# Shaping a minibinder against a putative Dadabacteria hydroxylase

The target was a putative aspartyl/asparaginyl beta-hydroxylase from unclassified Candidatus Dadabacteria, possibly just one domain of it. Its site was mostly helical, with acidic side chains beside nonpolar ones.

Target sequence: MYSEGYSNLSQGKYKDAREQFELFISKYPNSSKAPDAQYWIAETYYREGNFEEAILEFQGFIEAYPRDSKVPLAYLKQGLSLINIGRKEEARIFLQTLIDKYPQSEEAKVAQEKLKGLAGKR

Starting minibinder, 71 residues: MRRRPRRFLRFRRRFRAAAREELGDGVSRSDLAVRFLAFAFRLREAGPDADVEEVYPEFFAEFVAEFRARR

Initially, the binder's N-terminal loop lay against target Q38, G60 and A64. Helix 1 paired arginines with target E53 and E57, while helix 2 covered target I55, L56 and F94 and reached R87.

All structures and binding effects here were computed, and however reasonable they look, none was measured. Each variant was made from, and compared with, the best design so far, called the reference. Edits always name binder residues.

## 1. R29T, F36T and A40S

The variant combining R29T, F36T and A40S in helix 2 was predicted to bind far worse. R29 had formed a salt bridge with target E52 and a hydrogen bond with N50, F36 had rested on target L56, and A40 had only grazed the target. The variant could not be placed reliably. Losing both a charge and an aromatic ring may explain this, but the effects were inseparable.

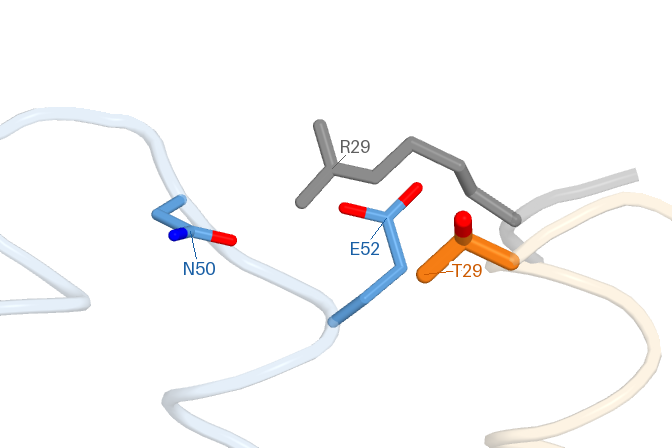
R29T near target N50 and E52, with the old side chain gray, the new one orange and target residues blue. Each close-up shows one of several predicted models, with close polar atoms joined by dashes; the text goes by what most predictions agree on, which may be fewer bonds.

## 2. A38L and R44N

With A38L and R44N in helix 2, the design was predicted to bind better and became the reference. A38 had made no lasting contact, whereas leucine brushed target E90, I93 and F94. N44 still met target E63, without arginine's salt bridge. The loop shifted too: binder R3 replaced R6 in hydrogen bonding to target Q38, and binder R4 gained a backbone hydrogen bond with target A64. Neither edit could be credited alone.

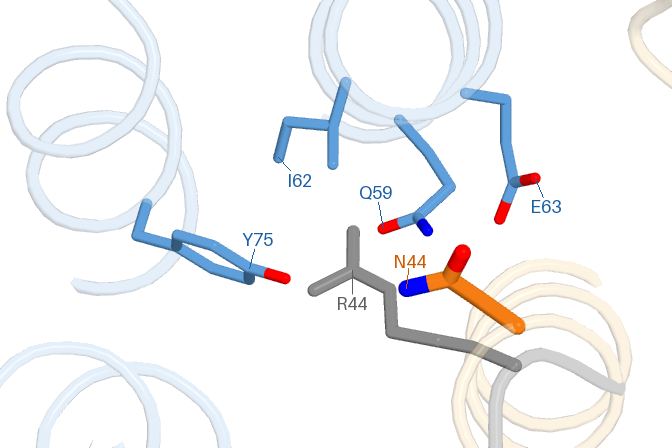
R44N near target Q59, I62, E63 and Y75, with the old binder laid onto the new pose.

## 3. S30A and E45N

S30A and E45N made binding much less likely, by the model. In helix 2, alanine could not keep serine's hydrogen bond to target E52, and asparagine gave up glutamate's salt bridge with target K101. The loop's new hydrogen bonds also disappeared, so the cost may have spread beyond the edited positions.

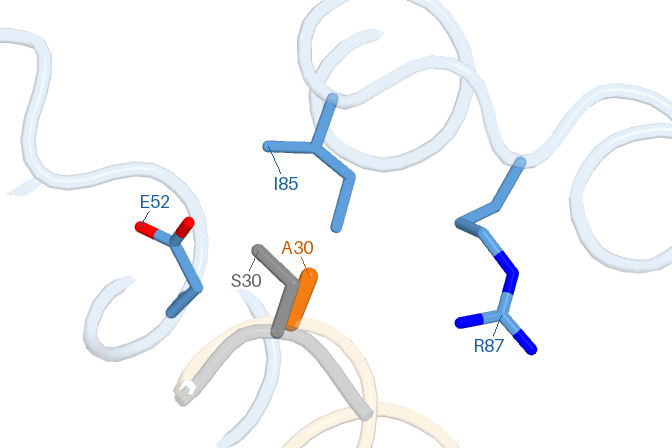
S30A beside target E52, I85 and R87.

## 4. R4E, R29K and A33K

The variant carrying R4E, R29K and A33K was predicted to bind much worse. Loop residue R4 had lain against target A64 and P66, near the like-charged R67, while binder R29 and A33 had both touched target E52. The new charges looked complementary on paper, yet no dependable pose emerged to show what went amiss.

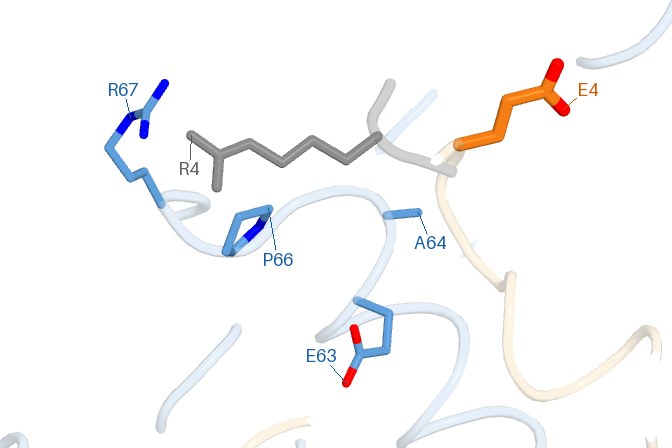
R4E near target E63, A64, P66 and R67, with the variant laid onto the earlier design's pose.

## 5. F8Y

F8Y alone left the design far less likely to bind, by the model. The loop phenylalanine had lain across target Q59, G60 and E63. Tyrosine hydrogen bonded to the target backbone at L56 and G60, but kept only the packing on G60, and binder R3 lost its bond to target Q38. The added hydroxyl may have disturbed the loop's seating.

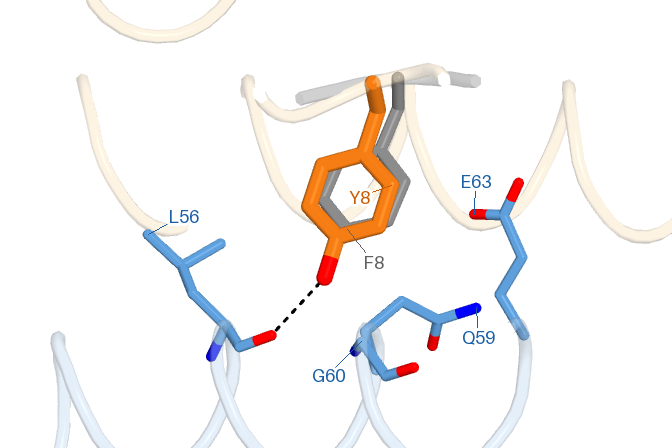
F8Y beside target L56, Q59, G60 and E63.

## 6. D31N

Far worse binding was predicted for D31N. The helix 2 aspartate had formed a salt bridge with target R87, and its neutral counterpart yielded no trustworthy pose. Because the two side chains are similar in size, the negative charge was probably what mattered.

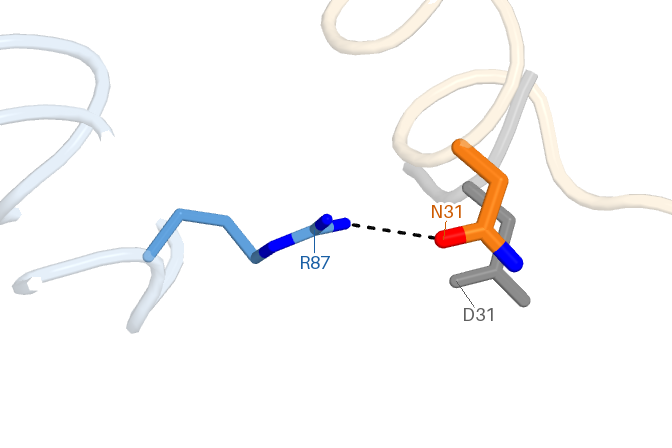
D31N beside target R87.

## 7. R4K

The R4K variant was predicted to bind worse. Lysine kept the charge, but lost the packing on target A64 and P66 and the backbone bond to A64. Neighbouring binder R3 also let go of target Q38 and Y65. Positive charge alone seemed insufficient to hold this loop.

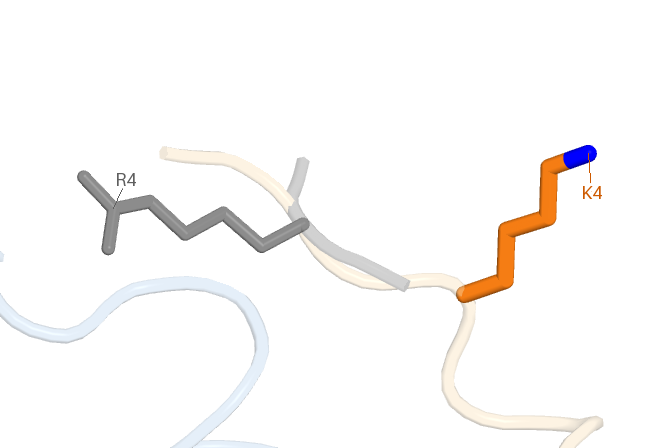
R4K, with the old binder laid onto the new pose and no target residue near enough to draw.

## 8. M1V, R4I and R6K

Together, the loop edits M1V, R4I and R6K made binding far less likely, by the model. The previously free first residue now touched target S26, I4 moved from target A64 and P66 to Q38 and G60, and K6 abandoned target G60 and A64. Binder R29 also lost its salt bridge with target E52. The loop had apparently been repositioned at the expense of other contacts.

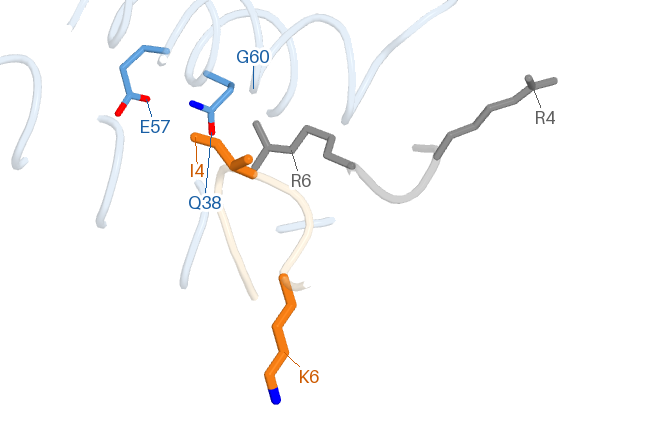
R4I and R6K near target Q38, E57 and G60, with the old binder laid onto the new pose.

## 9. R6V

R6V was predicted to bind better and was carried into the reference. Arginine had packed against target G60 and A64 without a salt bridge, and valine sat against target E63 and A64. A compact nonpolar side chain plausibly suited this surface, and its branching may have steadied the loop.

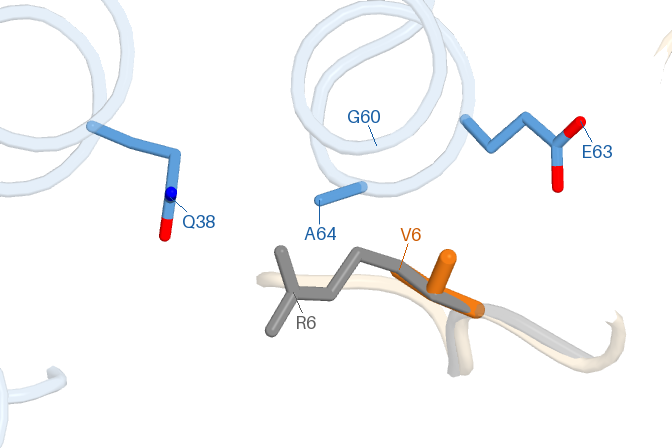
R6V near target Q38, G60, E63 and A64.

## 10. R4Q

With R4Q, the design was predicted to bind far worse. Glutamine removed the like-charge pairing with target R67, but merely skimmed A64 and lost the backbone bond. Binder R3 again left target Q38 and Y65. As with lysine, the result suggested that arginine here helped seat its neighbour.

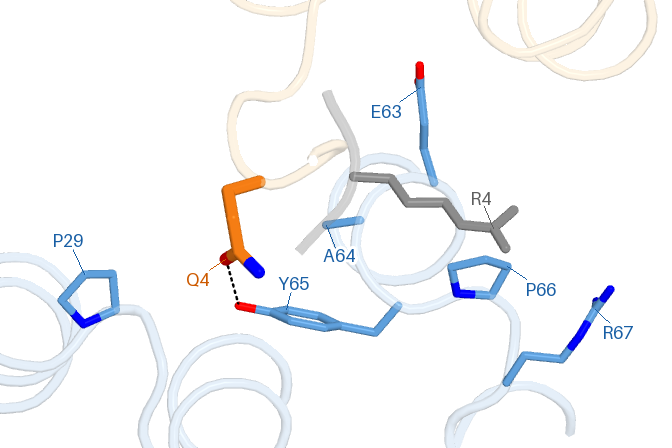
R4Q near target P29, E63, A64, Y65, P66 and R67.

## 11. A33V

A33V made the design less likely to bind, by the model. Alanine in helix 2 had touched target E52, and valine reached I55 and L56 as well. The added contact brought no benefit, perhaps because valine crowded the site or because its branched side chain suits helices less well.

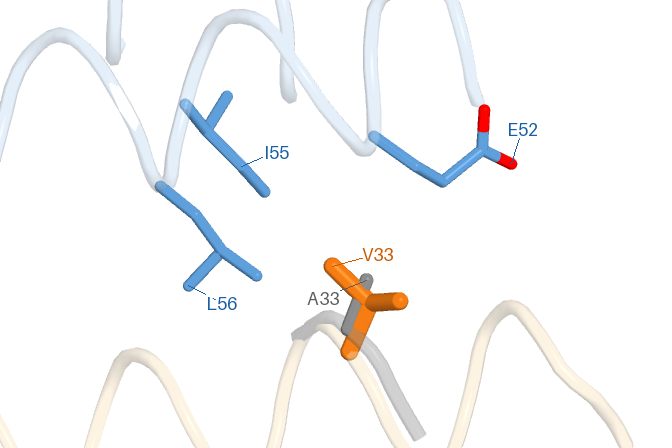
A33V beside target E52, I55 and L56.

## 12. F8Y with V6 present

Applied to the updated reference, F8Y was again predicted to bind far worse. Tyrosine retained packing on target Q59 and E63 and exchanged that on G60 for a hydrogen bond to its backbone. So small a change in contacts did not explain the size of the drop.

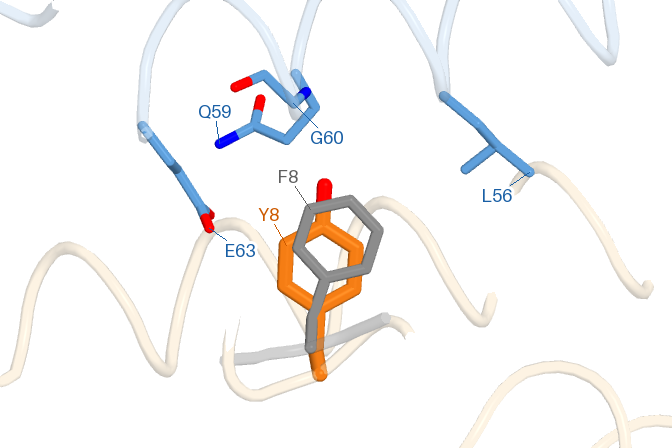
F8Y near target L56, Q59, G60 and E63.

## 13. F8Y and A40V

Pairing F8Y with A40V gave a variant much less likely to bind, by the model. Y8 kept phenylalanine's packing and hydrogen bonded to the backbone of target L56, while V40 pressed on target Q59, which alanine had only grazed. These local gains came with the loss of the loop's hydrogen bonds to target Q38 and A64.

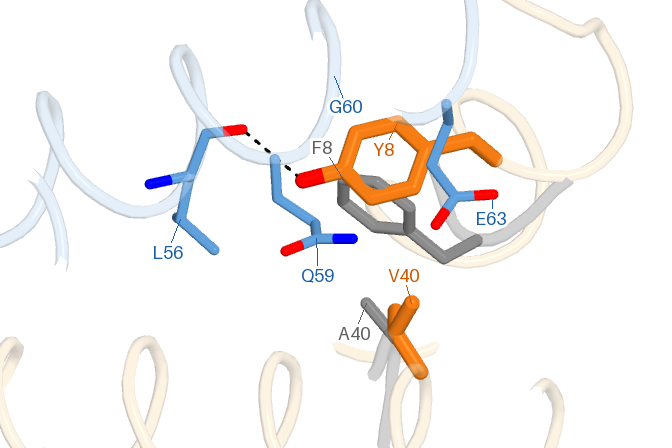
F8Y and A40V beside target L56, Q59, G60 and E63.

## 14. F41K

The model predicted worse binding for F41K. The helix 2 phenylalanine had nestled against target I93, F94 and T97, whereas lysine hardly reached I93. Binder L37 also lost contact with target L56. A flexible, charged chain was probably a poor substitute for a ring on this largely hydrophobic patch.

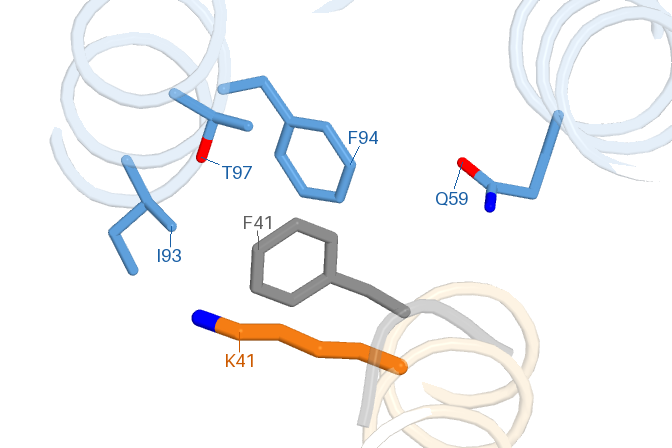
F41K near target Q59, I93, F94 and T97.

## 15. M1S, F8Y and A40V

The combination of M1S, F8Y and A40V was predicted to bind worse. Y8 and V40 made the same contacts as in variant 13, and the same loop bonds broke. Serine lost methionine's faint contact with target Y65. The smaller penalty suggested that M1S helped in this background, though the contacts did not show how.

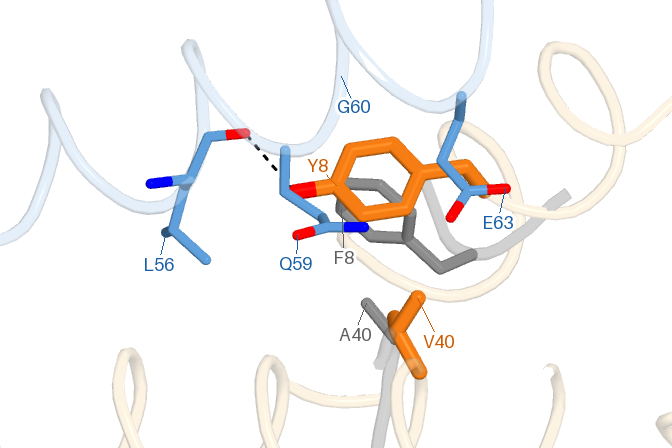
F8Y and A40V near target L56, Q59, G60 and E63.

## 16. M1S, D31E and P57E

M1S, D31E and P57E made binding more likely, by the model, and all entered the reference. S1 brushed target Y65 as methionine had, and E31 preserved the salt bridge with target R87. Binder position 57, in helix 3, stayed clear of the target. The contacts left the gain unexplained, although retaining an acid at position 31 fitted the lesson of D31N.

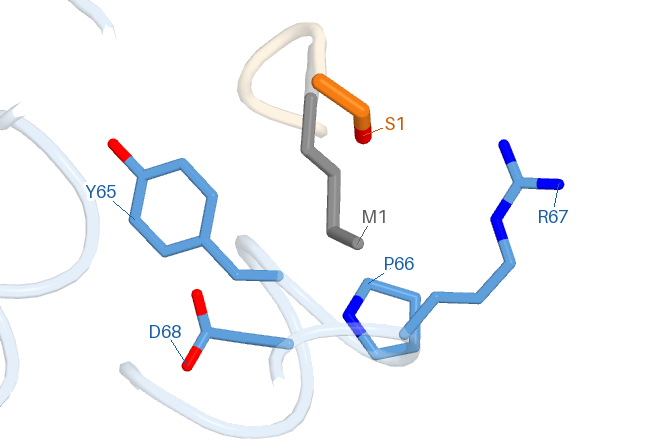
M1S near target Y65, P66, R67 and D68.

## 17. P5A, F8Y and R70S

With P5A, F8Y and R70S, the design was predicted to bind about as well as the reference, which was retained. A5 gained contact with target A64, Y8 kept the ring's packing and bonded to the backbone of target L56, and position 70 in helix 3 remained uninvolved. Binder R3 lost its hold, but S1 formed backbone bonds with target E63 and A64. This alternative loop arrangement may have accommodated tyrosine.

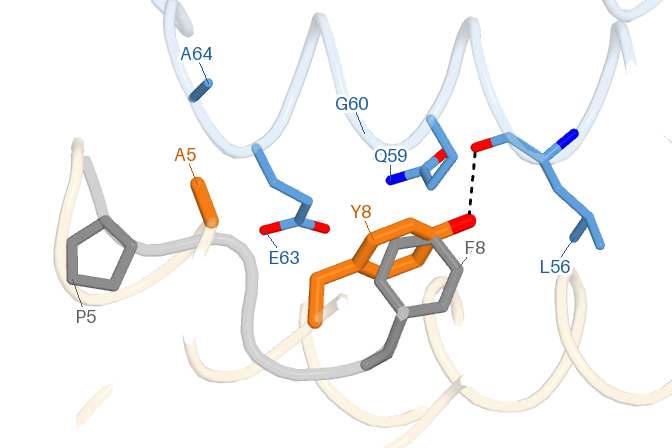
F8Y and P5A near target L56, Q59, G60, E63 and A64.

## What the target wanted

Variant 16 was the best overall, carrying M1S, R6V, D31E, A38L, R44N and P57E. It was predicted to bind far better than the starting design, with a confidently modelled interface.

Final sequence: SRRRPVRFLRFRRRFRAAAREELGDGVSRSELAVRFLLFAFRLNEAGPDADVEEVYEEFFAEFVAEFRARR

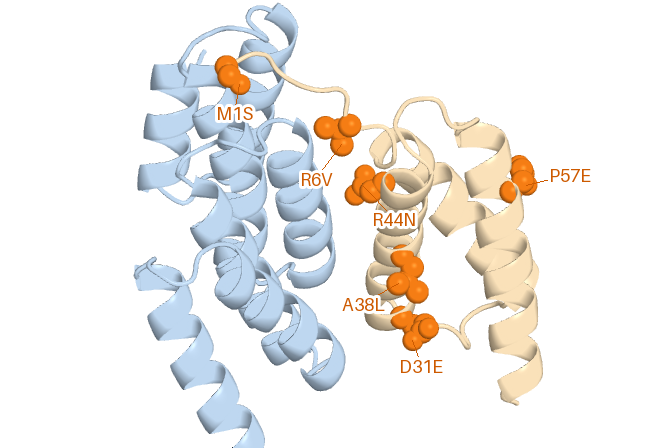
The final complex, with the target pale blue, the binder pale orange and side chains that differ from the start as orange spheres.

The predictions favored a nonpolar centre: binder F36 and L37 over target L56, F41 against target F94, and a small alanine at position 33. Around it, binder R12 and R16 met target E53, with R12 also reaching E57. Binder R29 paired with target E52, and N44 hydrogen bonded to target E63. Some of these contacts were never tested singly, but the case for an acid at binder position 31, facing target R87, was direct.

In the loop, the predictions favored R3 against target Q38 and Y65, arginine at position 4, compact valine at 6 and phenylalanine at 8. They argued against neutralizing position 31, enlarging position 33 to valine, or putting lysine at 41. Tyrosine at 8 at best broke even, and extra local contacts brought no predicted gain when the loop lost its usual hold.